Interviewer: The target is a DUF1508 domain-containing protein from Flavobacteriaceae: MALFKIFVDKKGLYHFLLKSDSKHIVFISVGFSTKTNCLKHIQTVKRNSVNDQAYSRLKSNYGNPYFKFRKIRTDETIGISELFLNRSVMERKIQEIKQSAVHAHIDKLTYTI

The starting binder is a nanobody, numbered sequentially along its chain: EVQLVESGGGVVQPGGSLRLSCAASGFTISLIRLYWYRQAAGIERELIASISSDGETEYVDSVKGRFTISRDNSENTMYLQMNSLRAEDTGLYYCTAHPGFLALLGLGDGDDYWGQGTLVTVSS

Predicted starting complex, target first:
Amino acid sequence: MALFKIFVDKKGLYHFLLKSDSKHIVFISVGFSTKTNCLKHIQTVKRNSVNDQAYSRLKSNYGNPYFKFRKIRTDETIGISELFLNRSVMERKIQEIKQSAVHAHIDKLTYTI
Amino acid sequence: EVQLVESGGGVVQPGGSLRLSCAASGFTISLIRLYWYRQAAGIERELIASISSDGETEYVDSVKGRFTISRDNSENTMYLQMNSLRAEDTGLYYCTAHPGFLALLGLGDGDDYWGQGTLVTVSS
């Protein structure tokens, strides 16, 4: 089951992470000044997760693919994914997110890192 | 200062073993995926193994069954146990972390952070 979790960093910013059905972290959000804004952005990801335009596909300097999840209208980055072994693996994970994130559980407990 | 520092490299004979360490400072590894890369002479760095925050592992075919990646969150350290070493495993070994987490700490925008690496030489 896909899952959103929330944590706070040492600067007091709130982040969310998305765990896939394979139970590992696929992407981590940018920081938000309030938990309320963090939760609003989780809802934005859920609503837009089916839209391929939300996924900006990139490669690291050494050719490992990854993606950023963005707000479609503003091109603002919401989160950055893990590195994938190859493009096929990344695209399969994107399809998994498209099928599961709308229904993902939101763990509203705030964890400290 | 945010750092990932590799250690444990050395010179071994074919069939030998080494255990590499990747010690993190300035952040906790407990929530993030970690990666081992290697770079042989004349070749681009290649991803060889990764381990998720929950301990799920991935390996490239050339190291499966011989290398074991692990993590110890209480020591803030990742390890690479390398067994049955071969001459083609010779190279500089690097660790890095989830790009989203590094970007959050101000390190790049989806590009990897690189330390100096630790050298592994397999020779008879």

Designer: All structures and binding changes here are computed predictions rather than measurements.

Interviewer: The first trial is T28W+Y35K, both in the binder's CDR1. Thr28 has no steady contact, while Tyr35 rests against target Leu83 and hydrogen-bonds to its backbone. What happens?

Designer: The predicted effect is strongly negative, so the start remains the working design. No reliable binding pose emerges, leaving no contacts to interpret and no way to divide the blame.

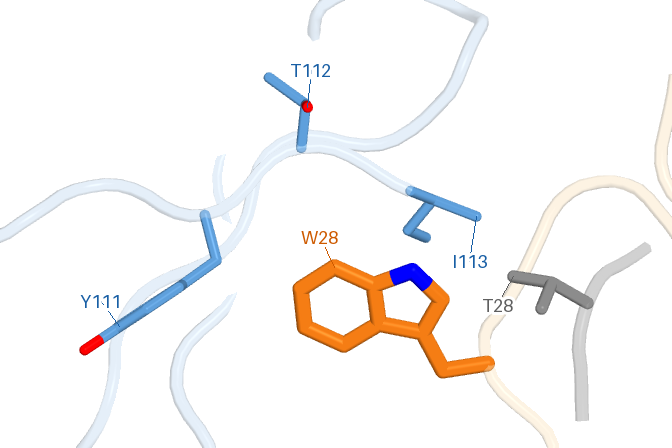
T28W near target Tyr111, Thr112 and Ile113, with the old side chain gray, the new one orange and target residues blue. Throughout, dashed lines are the polar contacts of just the one model drawn; the discussion ignores those that don't recur across predictions.

Interviewer: What about R33D+D112M? Binder Arg33 forms a salt bridge with target Glu82 and a hydrogen bond with target His24. Asp112, in CDR3, has no steady partner.

Designer: The pair comes out far behind in the prediction. Asp33 contacts target Ile25, and Met112 meets target Leu83, which binder Tyr35 lets go. Putting a negative charge beside Glu82 probably turns attraction into repulsion, though either mutation could contribute.

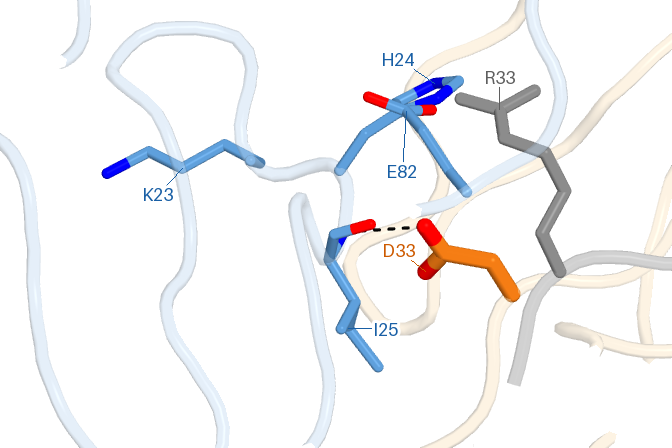
R33D with target Lys23, His24, Ile25 and Glu82.

Interviewer: And L31I? This CDR1 leucine only grazes target Ile25.

Designer: It is predicted to strengthen binding and enters the working design. Ile31 settles against target Phe7 and Ile113. Branching closer to the backbone may fit this hydrophobic patch better.

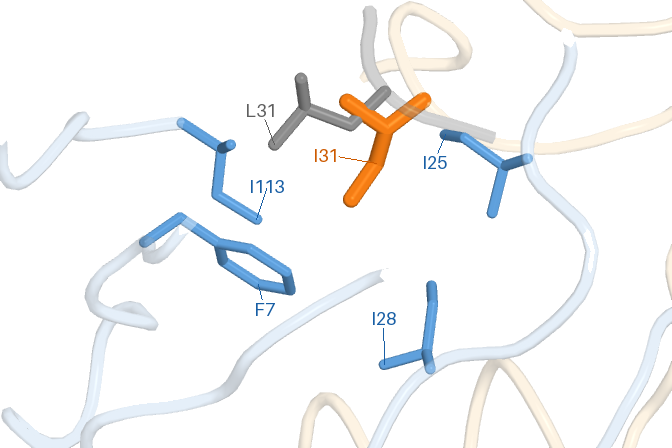
L31I with target Phe7, Ile25, Ile28 and Ile113.

Interviewer: Y35R replaces the tyrosine lying against target Leu83 and bonding to its backbone. How does it fare?

Designer: It is predicted to weaken binding greatly. Arg35 keeps both interactions, so local contacts don't explain the result. The binder's framework loses packing against target Tyr62 and Asn64, suggesting that the aromatic ring helps seat the neighboring surface.

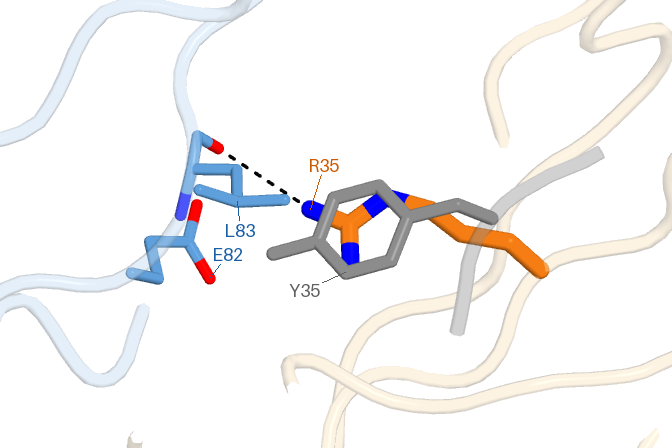
Y35R with target Glu82 and Leu83.

Interviewer: In CDR3, His98 touches target Tyr66, Glu82 and Leu83 and hydrogen-bonds to the backbone of Ser81. What does H98I do?

Designer: The predicted effect is large and negative. Ile98 touches target Ile28 and Glu82 but gives up the other partners, and binder Ile31 loses its new contacts. A flat ring may suit this site better than a branched chain.

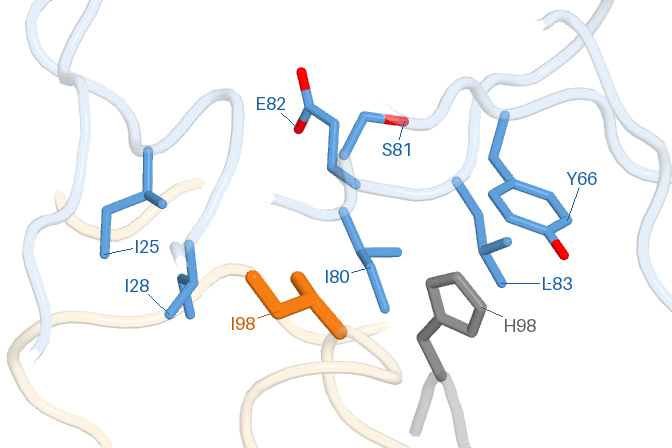
H98I with target Ile28, Tyr66, Ser81, Glu82 and Leu83.

Interviewer: Next is F101Q+A103I, also in CDR3. Phe101 lies against target Phe27, Ile28, Ile80, Ser81 and Glu82, while Ala103 has no lasting contact.

Designer: This comes out far ahead in the prediction and becomes the working design. Gln101 sits against target Ile80 and Ser81 and hydrogen-bonds to the Ile80 backbone, while Ile103 finds no steady partner. Satisfying a backbone group on that strand may outweigh broader packing, although this trial doesn't separate the mutations.

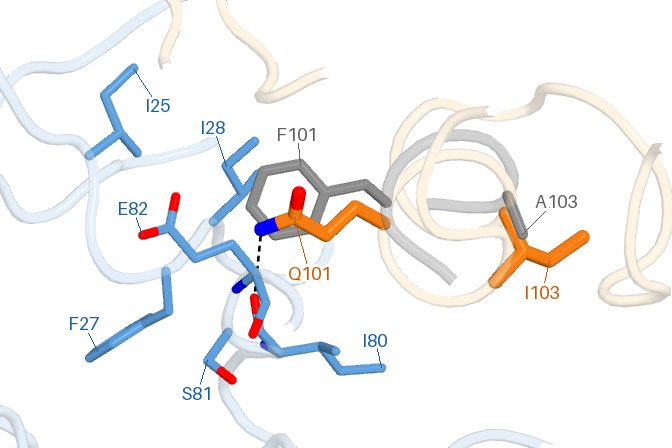
F101Q+A103I with target Phe27, Ile28, Ile80, Ser81 and Glu82.

Interviewer: How about I32L+H98F? Ile32, in CDR1, makes no steady contact. His98 now touches target Tyr66 and Leu83 and bonds to the Ser81 backbone.

Designer: The predicted effect is positive, and both mutations carry forward. Phe98 loses the hydrogen bond but fits against target Tyr66, Ile80, Glu82 and Leu83, while Leu32 just brushes target Ile28. Binder Ile31 also gains target Ile25 and Ile28. An aromatic ring plausibly suits the largely nonpolar surroundings of position 98, but Leu32 may help too, by adjusting CDR1.

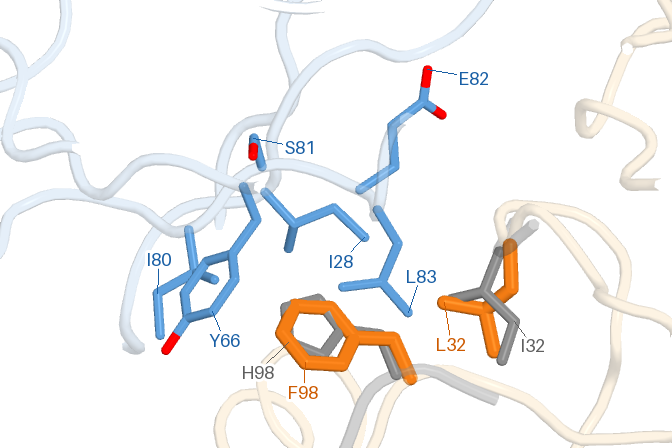
I32L+H98F with target Ile28, Tyr66, Ile80, Glu82 and Leu83.

Interviewer: In CDR2, Glu56 hydrogen-bonds to target His24. What follows from E56S?

Designer: Predicted binding is essentially unchanged, and the working design keeps Glu56. Serine also hydrogen-bonds to His24 and rests against it, so the negative charge seems dispensable.

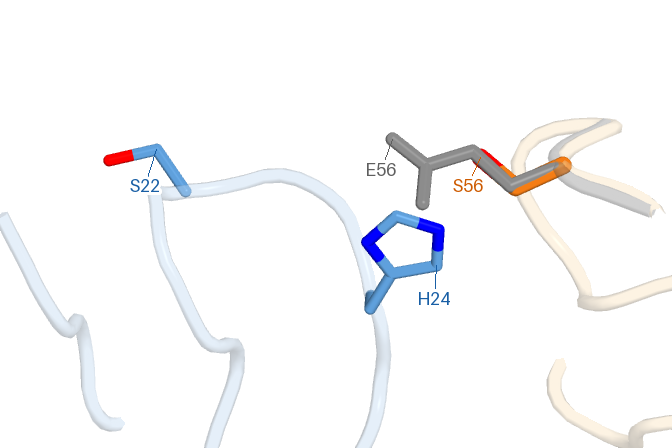
E56S with target Ser22 and His24.

Interviewer: L104W changes a CDR3 leucine that touches target Val30 and Ile80. What is the result?

Designer: It comes out behind in the prediction. Tryptophan touches the same residues, so the contacts offer no clear cause. Its extra bulk may be awkward to accommodate.

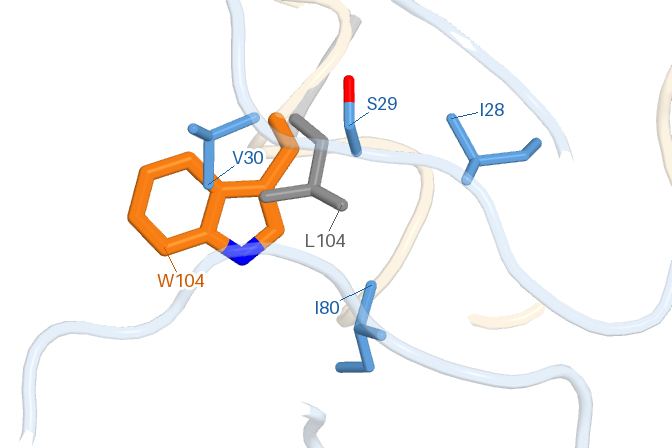
L104W with target Ile28, Ser29, Val30 and Ile80.

Interviewer: And Q101F? Binder Gln101 now lies against target Ile80 and Ser81 and hydrogen-bonds to the backbone of both.

Designer: Restoring phenylalanine is predicted to weaken binding sharply. It contacts target Ile28, Ile80, Ser81 and Glu82, but the hydrogen bonds disappear. Since binder Ile103 stays, this isolates glutamine's advantage, which probably lies in those bonds.

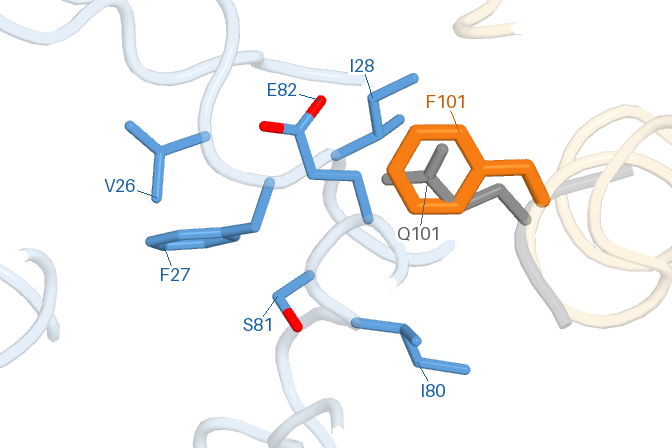
Q101F with target Ile28, Ile80, Ser81 and Glu82.

Interviewer: Q101W+I103K replaces that same backbone-bonding glutamine, along with Ile103, which still lacks a steady contact. Where does it land?

Designer: About level in the prediction, so the working design stands. Trp101 keeps the backbone bonds to target Ile80 and Ser81 and spreads onto Ile25, Phe27, Ile28 and Glu82, while Lys103 has no steady partner. Tryptophan's side chain, like glutamine's, can donate a hydrogen bond, which may be why this ring is tolerated. An effect of Lys103 can't be excluded.

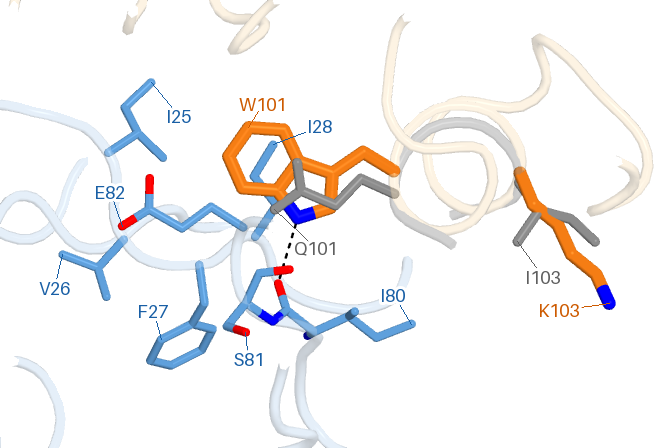
Q101W+I103K with target Ile25, Phe27, Ile28, Ile80, Ser81 and Glu82.

Interviewer: What about R33F? Binder Arg33 currently leans on target Glu82 and forms a salt bridge with it.

Designer: The predicted effect is negative. Phe33 touches target His24, Ile25 and Glu82, but the added packing apparently can't replace the charge pair.

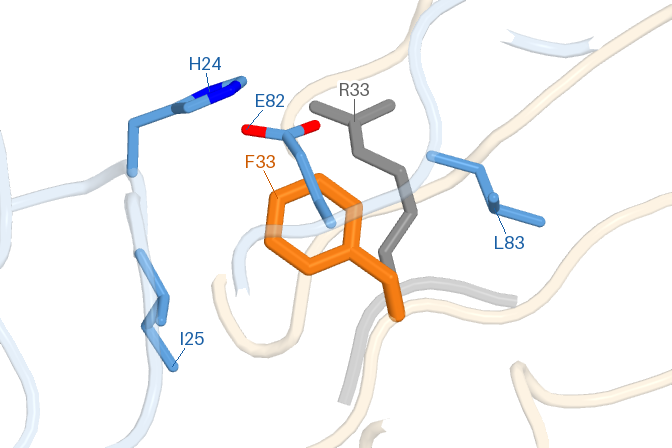
R33F with target His24, Ile25, Glu82 and Leu83.

Interviewer: Then T28I+Q101L. Binder Thr28 now touches target Ile113, and Gln101 has its bonds to the target's Ile80 and Ser81 backbone.

Designer: Together they are predicted to weaken binding. Ile28 of the binder holds no steady contact, and Leu101 meets the target's Ile28, Ile80 and Glu82 without hydrogen bonds. That fits a preference for a donor at 101, though losing Thr28 may also matter.

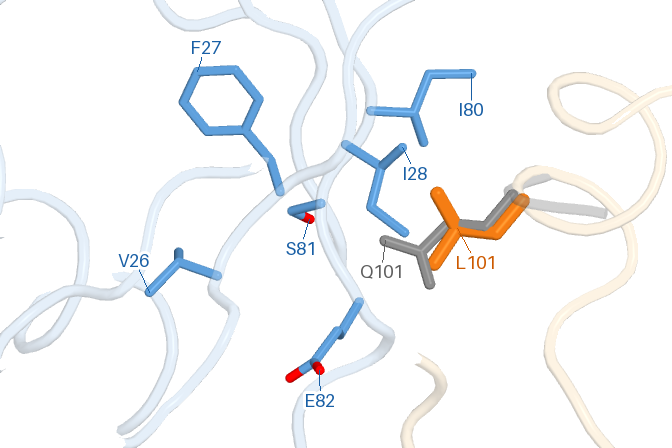
Q101L with target Ile28, Ile80, Ser81 and Glu82.

Interviewer: R33L puts leucine in place of the arginine paired with target Glu82. How does that compare?

Designer: It comes out far behind the working design in the prediction. Leu33 still touches Glu82 but forms no salt bridge, and binder Thr28 and Ile31 lose packing. A nonpolar group probably leaves that carboxylate poorly compensated.

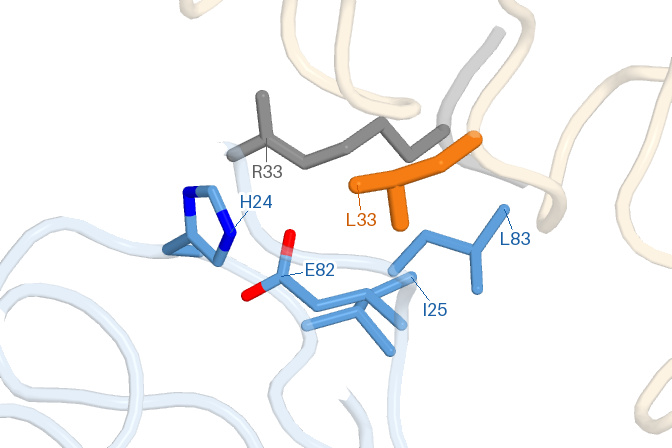
R33L with target His24, Ile25, Glu82 and Leu83.

Interviewer: Leu105, in CDR3, rests on target Phe7 and His15. What does L105K do?

Designer: Binding is predicted to weaken greatly. Lys105 makes no steady contact, and the binder shifts on the target, losing CDR2 packing against target His24. The aromatic patch likely prefers leucine because a charged group is costly to withdraw from water.

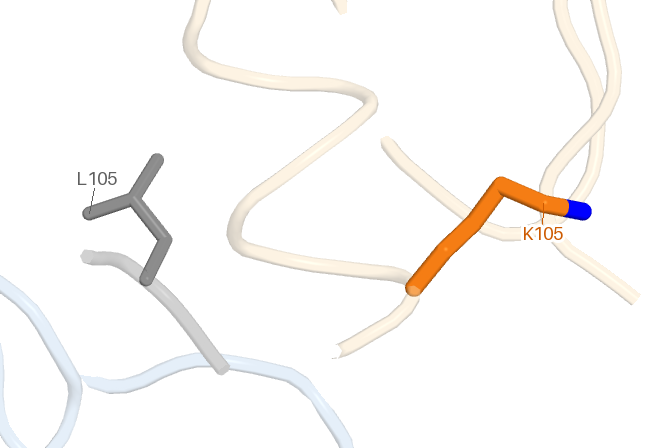
L105K with the old binder laid onto the new pose and no target residue close enough to be drawn.

Interviewer: And I31N+G106F? Binder Ile31 sits among target Phe7, Leu17, Ile25, Ile28 and Ile113, while Gly106, in CDR3, skims target Lys11.

Designer: The predicted effect is strongly negative. Asn31 only grazes target Ile25 and Ile113, and Phe106 finds no steady partner. A polar amide seems a poor match for that hydrophobic cluster, though replacing glycine could also distort CDR3.

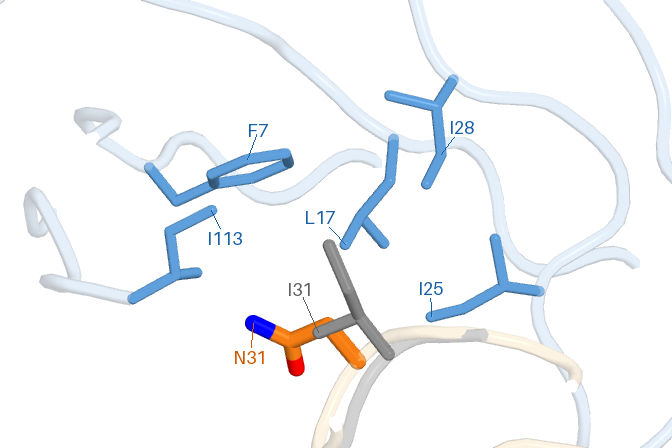
I31N with target Phe7, Leu17, Ile25, Ile28 and Ile113.

Interviewer: What of D54N+F98L? Asp54, in CDR2, touches target His24, and binder Phe98 meets target Tyr66, Ile80, Glu82 and Leu83.

Designer: In the prediction, this pair falls far behind. Asn54 keeps His24 and adds a hydrogen bond to the backbone of target Ser22, while Leu98 retains only Tyr66 and Leu83. Losing the ring is a plausible cause, consistent with H98I, but it isn't isolated here.

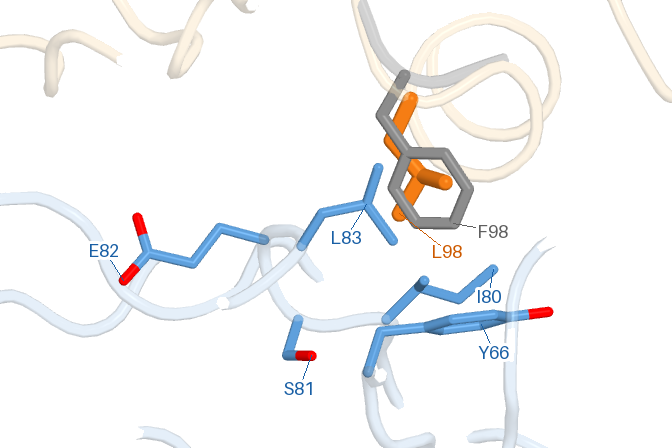
F98L with target Tyr66, Ile80, Ser81, Glu82 and Leu83.

Interviewer: Which design is best overall?

Designer: The working design carrying L31I+I32L+H98F+F101Q+A103I. It comes out far ahead of the start in the prediction, with a confidently modelled interface. Its sequence is: EVQLVESGGGVVQPGGSLRLSCAASGFTISILRLYWYRQAAGIERELIASISSDGETEYVDSVKGRFTISRDNSENTMYLQMNSLRAEDTGLYYCTAFPGQLILLGLGDGDDYWGQGTLVTVSS

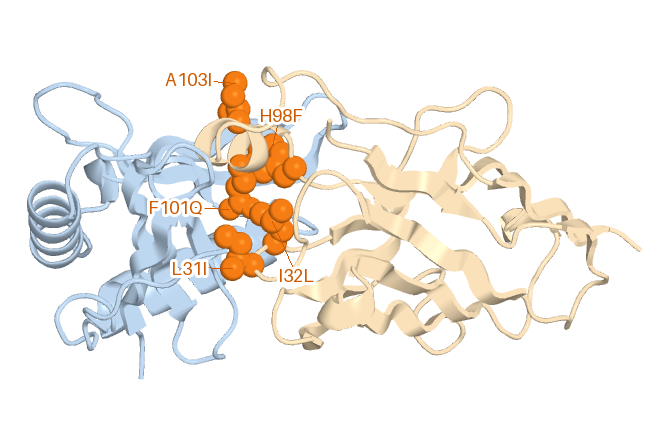
The whole final complex, with the target pale blue, the binder pale orange and side chains that differ from the start as orange spheres.

Interviewer: So what does this target want from a binder?

Designer: The predictions favor varied chemistry along the target's stretch from Ile80 to Leu83. On the binder, that means a hydrogen-bond donor such as glutamine at 101 for the backbone, arginine at 33 for Glu82, tyrosine at 35 for Leu83, and probably an aromatic ring at 98. They also favor nonpolar side chains around target Phe7, with isoleucine at binder position 31 and leucine at 105, and prefer leucine to tryptophan at 104.

The binder's framework residues Tyr37, Arg45, Leu47 and Trp114 cover target Tyr62, Asn64 and Leu85, though no trial tests them. Binder position 56 accepts either glutamate or serine beside target His24.

The predictions argue against removing the positive charge at 33, placing one at 35 or 105, or using a side chain that can't hydrogen-bond at 101. Branched aliphatic residues at 98 and, less certainly, a polar residue at 31 are also disfavored. Touching more of the target doesn't appear to make up for losing the salt bridge at 33 or the backbone bonds at 101.